Antibody Fv variants against a Pseudomonas phage tail assembly chaperone-like protein

The target is a Pseudomonas protein containing a phage tail assembly chaperone-like domain.

Target sequence: MTEIILFSPSTCGAYLPDVHELDIPDDVVPVFLRNWEALLNELATTPKKIGAGPDGQPILVEPPPFDRATLQSIGLEWRNAQLASTDTLVARHRDELEGSGLTTLTAVQYSDLQMYRQQLRQWPQREEFPSIQYRPQLPDWLSERT

The binder is an antibody Fv with a heavy chain (HC) and a light chain (LC). Numbering is sequential along each chain, not by an antibody scheme.

Starting design: VH: QVQLQESGPGLVKPSETLSLTCTVSGFSISKYNLHWVRQAPGKGLEWLGVIYPSGYALYNTPFTSRLTISVDTSKNQFSLKLSSVTAADTAVYYCARTKILALDHWGQGTLVTVSS VL: EIVLTQSPDFQSVTPKEKVTITCRASQSVYIFLHWYQQKPDQSPKLLIKHATKLESGIPSRFSGSGSGTDFTLTINSLEAEDAATYYCQQSLESRSTFGQGTKLEIK

Predicted starting complex, target first:
């Protein structure tokens, strides 16, 4: 049995026919589930997005270019993730110093790590922000440990 | 309240273009798919076409060469033009809107007679 | 093109009777079939949407059933005001179609 979903050209969303009428946009068009699934399978292999064709049917379109505010948000998220991923290394080094004094990172490696983290904290204030090619560079020894 | 009203000449000569306007109120024309349907005297309902909020129109197959549906959002109106009319095009013409695929509101209809 | 065939074309009926009108689609339209009532010299009026859902303001004596290819409109206790022509319509395809109509008259 062929199943149907409802697609709204204005929201580019899919809706099930058994949902409350107030939640379904008035402009929906029926789409065969198999066609929808084929579109989703194709979507999984491209950077494209779901858009609306002239007759209201779903198609794949090129994503809009990111504006500067969006690029800045992406840059901040990356920077925060880098700080978070290195927090455990800092915490471990401090614990080791307070305990036995025998540390997993050398003093030079810890200094490099702190320098990298300081560059990350300053990154949003740099003129080059949020350009990916100018992001602070990870210390070589840290990428090798991962 | 939601209202649709057809307007246009009631008499059209053969070979000329039938032109009708549907004026709507109580809803935004840009949020709905809008339809034209006609009914020849003593006959059933015949679907003519739909216009989407994008301005794209889709027509019943026999009418694709003669029918144009368009929208004027500034006037909250959409229109129908049917070229090269004959007596077979004499009918009551209705505009209607869909709400989730059903034609929930119809105009009162306007009779167009094609006669020399 | 999806063809909708209504049955019967015409029926003369007695008040208070149960009346059944059928609509058969040439291929499955799932639940995207709707019923309209048209009284003489009036616009069609939506009765039943999505095969089974009664439109607001329509008397409860009207009901719809079916899915796929076979659909039924039922009037459980016919009233004189129900004398009209009834149409089914499919909206699965963008190019919608109507059934040929069923005319009900009062005996």
């Amino acid at each position: 049995m062929t199943e149907i979903i409802l697609f709204s050209p204005s929201t580019c969303g899919a809706y099930l026919p058994d949902v409350h009428e107030l939640d379904i946009p008035d402009d929906v068009v029926p789409v065969f589930l198999r066609n929808w699934e084929a579109l989703l399978n194709e979507l999984a292999t491209t950077p494209k997005k779901i858009g609306a064709g002239p007759d209201g049917q779903p198609i794949l379109v090129e994503p809009p270019p990111f504006d500067r505010a969006t690029l800045q948000s992406i840059g901040l998220e990356w920077r925060n993730a880098q700080l978070a991923s290195t927090d455990t290394l800092v915490a471990r080094h401090r614990d080791e110093l307070e305990g036995s004094g025998l540390t997993t990172l050398t003093a030079v490696q810890y200094s490099d790590l702190q320098m990298y983290r300081q560059q990350l904290r300053q990154w949003p204030q740099r003129e080059e922000f949020p350009s990916i090619q100018y992001r602070p560079q990870l210390p070589d020894w840290l990428s090798e440990r991962t | 309240q939601v209202q649709l009203q057809e307007s246009g000449p009631g008499l059209v000569k053969p070979s000329e273009t039938l032109s009708l306007t549907c004026t709507v109120s109580g809803f935004s024309i840009s949020k709905y798919n809008l339809h034209w349907v006609r009914q020849a005297p003593g006959k059933g309902l015949e679907w003519l076409g739909v216009i989407y909020p994008s301005g794209y129109a889709l027509y019943n197959t026999p009418f694709t060469s003669r029918l144009t549906i368009s929208v004027d959002t500034s006037k909250n109106q959409f229109s129908l033009k049917l070229s090269s009319v004959t007596a077979a095009d004499t009918a009551v013409y209705y505009c209607a809107r869909t709400k989730i695929l059903a034609l929930d509101h119809w105009g009162q209809g306007t009779l167009v007679t094609v006669s020399s | 093109e999806i063809v909708l065939t209504q049955s019967p074309d015409f029926q003369s009926v007695t008040p208070k009777e149960k009346v059944t009108i059928t609509c058969r689609a040439s291929q499955s339209v799932y639940i995207f079939l709707h019923w309209y009532q048209q009284k003489p010299d009036q616009s069609p009026k939506l009765l039943i949407k999505h095969a089974t859902k009664l439109e607001s303001g329509i008397p409860s004596r009207f009901s719809g059933s079916g899915s796929g290819t076979d659909f039924t409109l039922t009037i459980n206790s016919l009233e004189a005001e129900d004398a009209a022509t009834y149409y089914c319509q499919q909206s699965l395809e963008s190019r919608s179609t109507f059934g040929q109509g069923t005319k009900l008259e009062i005996k």

The site combines nonpolar strand residues, including target I4, L6 and P30, with loops carrying the acidic D26, D27 and D55. At the start, HC CDR1 and CDR3 meet the target's I24 to P30 stretch, and HC CDR2 covers target P54 and D55. LC Y30, F32 and L92 gather around target I4.

All structures and binding outcomes here are computed predictions, and none comes from an assay. Each trial mutates the working design, the best so far, and is compared with it.

1. With LC Y30W, the binder likely ranks below the working design. The CDR1 tyrosine rests against target I4, whereas the tryptophan variant cannot be placed reliably on the target. The larger ring may fit poorly, but there are no dependable contacts to confirm this. Tyrosine stays.

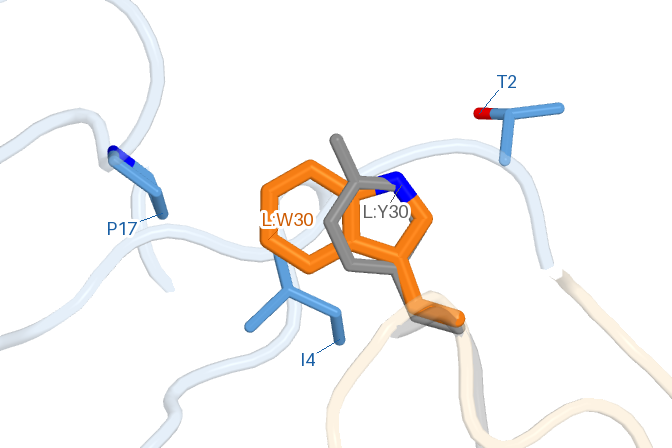
LC Y30W near target T2, I4 and P17, with the old side chain in gray, the new one in orange and target residues in blue. In every panel, a dashed line is a polar contact in that particular model; some don't hold up in repeat predictions, and the text doesn't count them.

2. The HC T98Q variant is a keeper, predicted to bind the target better. In CDR3, threonine only grazes target D26, and glutamine grazes both D26 and V28. The longer polar side chain may fill the space beside this loop better, although such light contact is thin evidence.

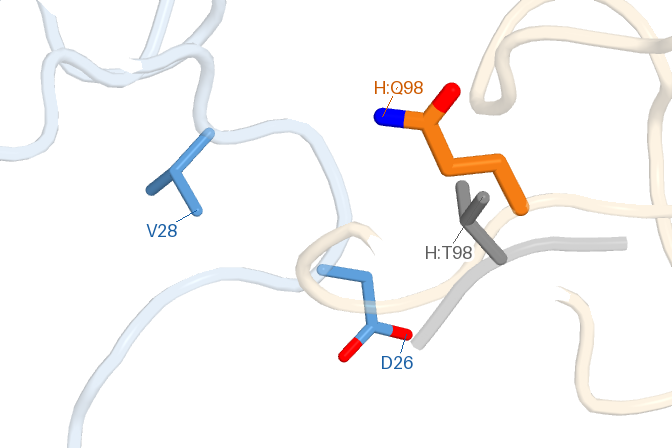
HC T98Q beside target D26 and V28.

3. The LC I31E variant gains predicted affinity and becomes the working design. This CDR1 position changes from hydrophobic to acidic, yet either side chain merely brushes target P17. The contacts do not explain the gain.

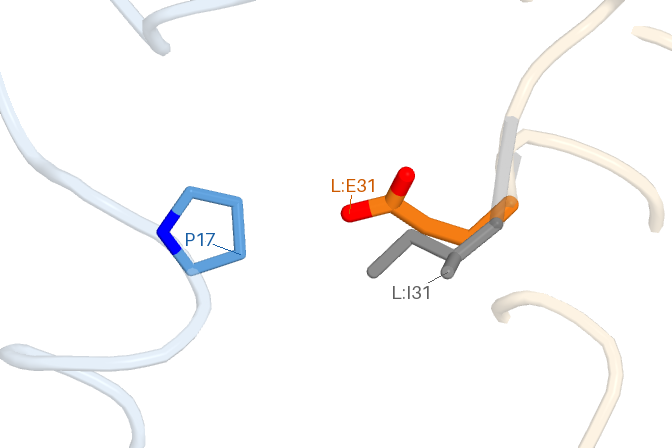
LC I31E beside target P17.

4. With LC Y30R, the binder likely ranks far below the working design. In the current model, the tyrosine hydrogen-bonds to target E3 and lies against target E3, I4 and F32. Arginine makes a salt bridge with E3 and keeps the I4 contact, and LC L92 also settles against I4, but the packing with target E3 and F32 is gone. A charge pair apparently cannot replace the fit of the tyrosine ring, so the mutation is discarded.

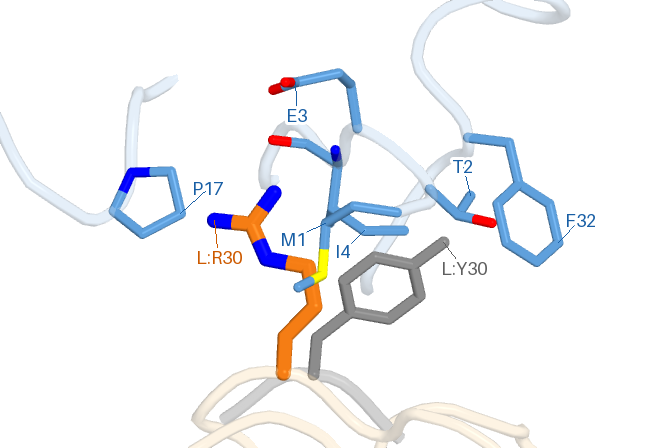
LC Y30R with nearby target residues, including E3, I4 and F32.

5. The HC N33H variant is one to keep, with better modelled binding. The CDR1 asparagine at this stage only skims target V29, while histidine skims D27 as well. Its ring offers more surface and can still form hydrogen bonds, which may suit this acidic loop, though the contacts change too little to settle the reason.

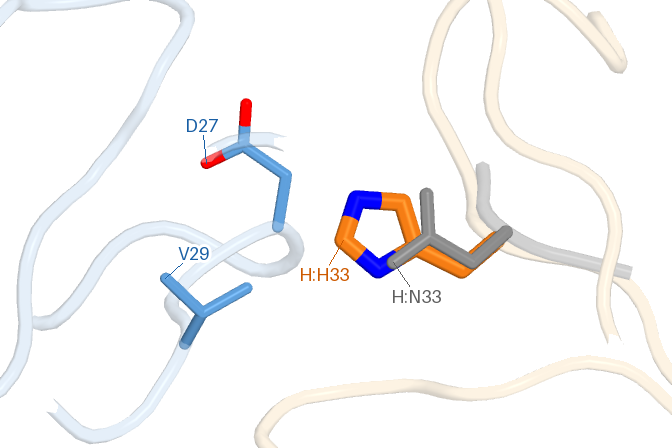
HC N33H beside target D27 and V29.

6. The HC Y32V + HC S54R + HC Y56R + LC S91G variant loses a great deal of predicted affinity and is set aside. HC V32 gives up the tyrosine's hydrogen bond and packing with target D26. In CDR2, HC R54 loses the serine's hold on target P54, while HC R56 stays against P54 and adds a backbone hydrogen bond but leaves target D55. LC position 91 remains in faint contact with target P30. New contacts from HC H33 to target D27 and from HC L101 to target V29 do not compensate. Losing the tyrosines is a plausible cost, but no mutation is isolated.

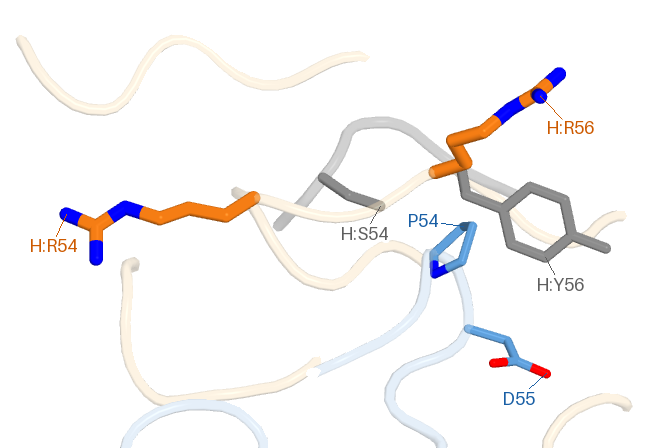
HC S54R + HC Y56R beside target P54 and D55.

7. With HC K99R + HC I100L + HC L101W + LC L92F, the binder is expected to rank far below the working design, which stands. Before mutation, HC K99 lies against target D26, HC I100 against I24 and D26, and HC L101 against P30. HC I100 also shares a backbone hydrogen bond with D26, and LC L92 lightly touches target I4 and P30. The variant has no trustworthy bound arrangement. Added bulk in both CDR3 loops may crowd the interface, but the blame cannot be assigned.

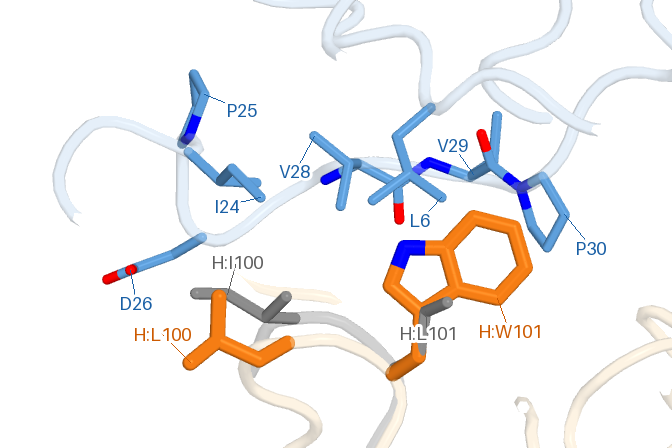
HC I100L + HC L101W overlaid on the earlier design's pose, near target residues including I24, D26 and P30.

8. The HC Y52F variant brings no predicted gain and no loss. Either ring in CDR2 sits against target D55, which suggests that the hydroxyl contributes little. The working design keeps its tyrosine.

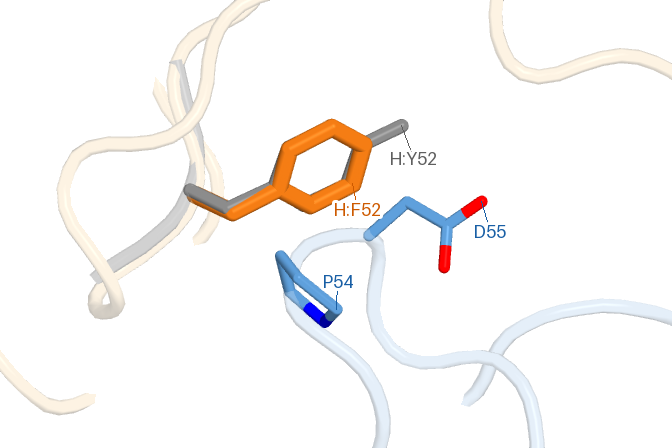
HC Y52F beside target P54 and D55.

9. The HC I29V variant keeps about the same predicted affinity. Neither side chain at this CDR1 position makes lasting contact with the target, which probably explains why a small trim is tolerated. The mutation is not carried forward.

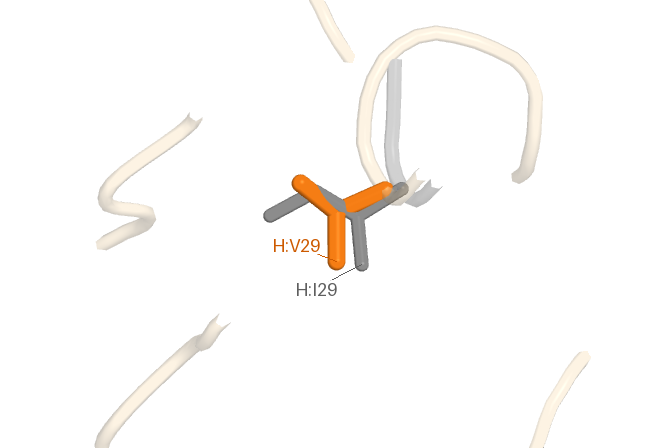
HC I29V, with no target residue near enough to be drawn.

10. With HC L101Y, the binder likely falls far below the working design. Leucine rests on target P30, whereas tyrosine instead meets target L6 and hydrogen-bonds to the backbone of P17. Elsewhere, HC H33 gains a hydrogen bond to the target D27 backbone, and LC K53 loses a salt bridge with target E21. Leucine's particular fit against P30 seems worth more than the new contacts, and it is retained.

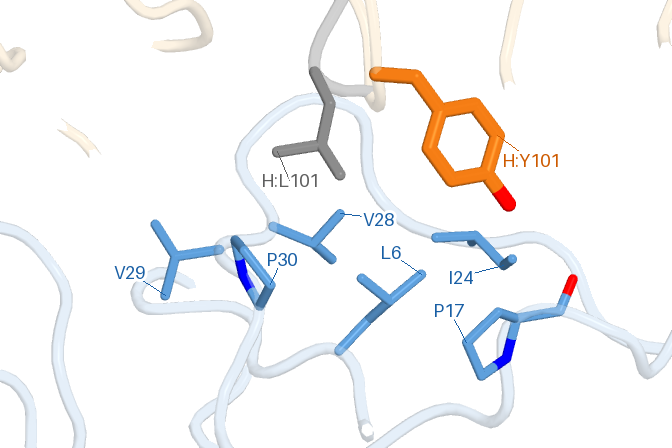
HC L101Y among target residues including L6, P17 and P30.

11. The HC K31N + HC Q98T + LC E31I + LC T52S variant is dropped, as it is predicted to bind worse. HC position 31 still grazes target D27, LC position 31 still grazes target P17, and LC position 52, in CDR2, has no stable contact either way. HC T98 lacks glutamine's light touch on target V28. Meanwhile, HC H33 gains contact with target D27, and LC K53 with target E21. Undoing the mutations of trials 2 and 3 may account for the decline, but the contacts say little and the effects are not separated.

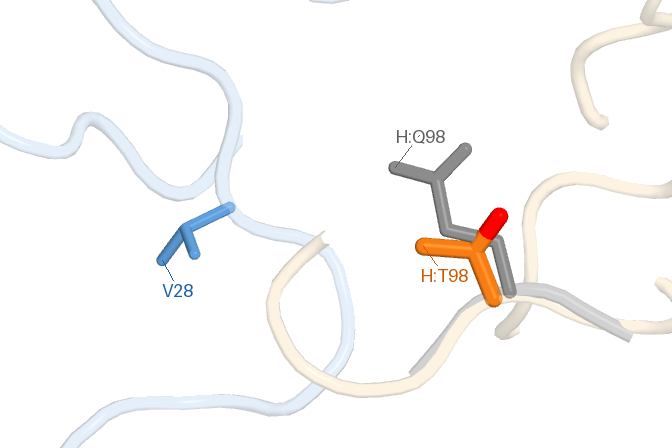
HC Q98T beside target V28.

12. The HC L101P variant loses much of its computed affinity and is rejected. Proline still lies against target P30, as leucine does, and HC I100 even gains contact with target V28, so the contacts do not explain the loss. Proline may constrain the CDR3 backbone unfavorably. Together with trial 10, this suggests that the position needs leucine's shape as well as contact with P30.

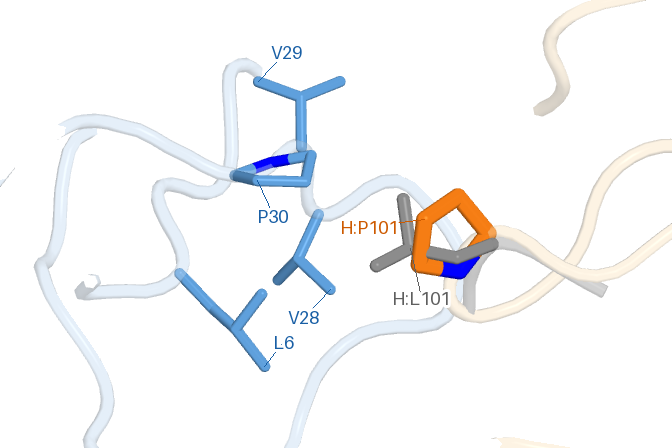
HC L101P near target L6, V28, V29 and P30.

13. With HC Y52F + HC P53I + LC E31I + LC S94A, the binder likely ranks above the working design, and all four mutations are carried forward. HC P53 has no lasting target contact, but isoleucine reaches from CDR2 to target P9 and D27. HC H33 also settles against D27 and hydrogen-bonds to its backbone. HC F52 stays on target D55, LC I31 brushes target P17 as before, and LC position 94, in CDR3, remains uninvolved. The added nonpolar surface of HC I53 is a plausible source of the gain, but it is not tested alone. The glutamate from trial 3 is evidently dispensable in this combination.

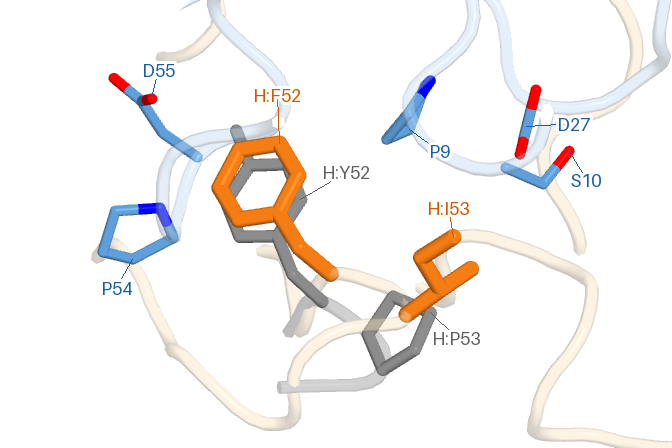
HC Y52F + HC P53I near target P9, S10, D27, P54 and D55.

14. The HC Y32K + HC K99R + LC Y30R + LC K49Y variant is one to drop, with far worse predicted binding. HC K32 trades the tyrosine's hydrogen bond and packing at target D26 for a salt bridge, and HC R99 stays against D26. LC R30 abandons target E3, I4 and F32 for a hydrogen bond to the T2 backbone. In the framework, LC Y49 loses the lysine's salt bridge with target E21. HC I53 also stops packing against target D27, and HC I100 against D26. LC Y30R is harmful alone in trial 4 and probably contributes, while the share of the others is unknown.

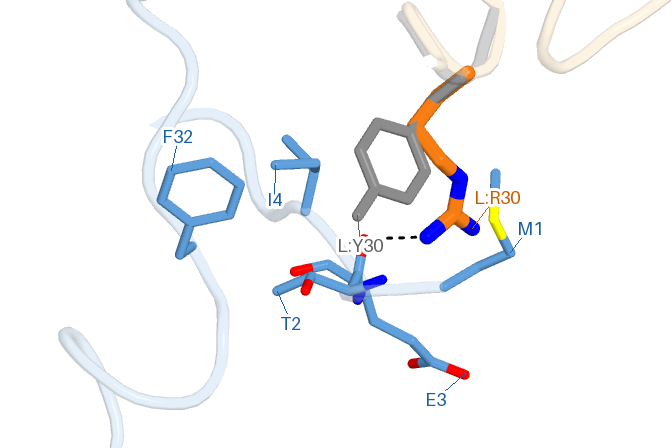
LC Y30R near target M1, T2, E3, I4 and F32.

The best design overall is that of trial 13, which differs from the start by HC N33H + HC Y52F + HC P53I + HC T98Q + LC S94A. It is predicted to bind far better than the start, and its interface is modelled with confidence.

Final design: VH: QVQLQESGPGLVKPSETLSLTCTVSGFSISKYHLHWVRQAPGKGLEWLGVIFISGYALYNTPFTSRLTISVDTSKNQFSLKLSSVTAADTAVYYCARQKILALDHWGQGTLVTVSS VL: EIVLTQSPDFQSVTPKEKVTITCRASQSVYIFLHWYQQKPDQSPKLLIKHATKLESGIPSRFSGSGSGTDFTLTINSLEAEDAATYYCQQSLEARSTFGQGTKLEIK

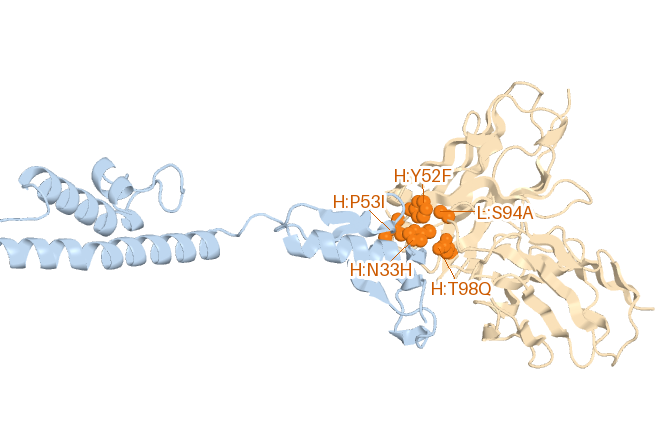
The whole final complex, with the target in pale blue, the binder in pale orange and side chains that differ from the start as orange spheres.

Around the target's D26 and D27 loop, the predictions favor close packing supported by hydrogen bonds, supplied by HC Y32, H33, K99 and I100, with glutamine preferred to threonine at HC 98. In HC CDR2, the favored design has an aromatic ring at 52, with or without a hydroxyl, and a hydrophobic isoleucine at 53 facing target P9 and D27. The small polar HC S54 and aromatic HC Y56 cover the target's P54 and D55 loop. On the nonpolar strands, the predictions favor leucine at HC 101 against target P30 and tyrosine at LC 30 against target E3, I4 and F32. LC F32 and L92 add hydrophobic cover around target I4, and the positive LC K49 pairs with target E21.

The predictions argue against tryptophan or arginine at LC 30, tyrosine or proline at HC 101, and enlarging several CDR3 residues at once. Although the site carries several acids, every variant that swaps an interface tyrosine for a positive side chain is predicted to bind far worse, so fit appears to matter more here than added charge.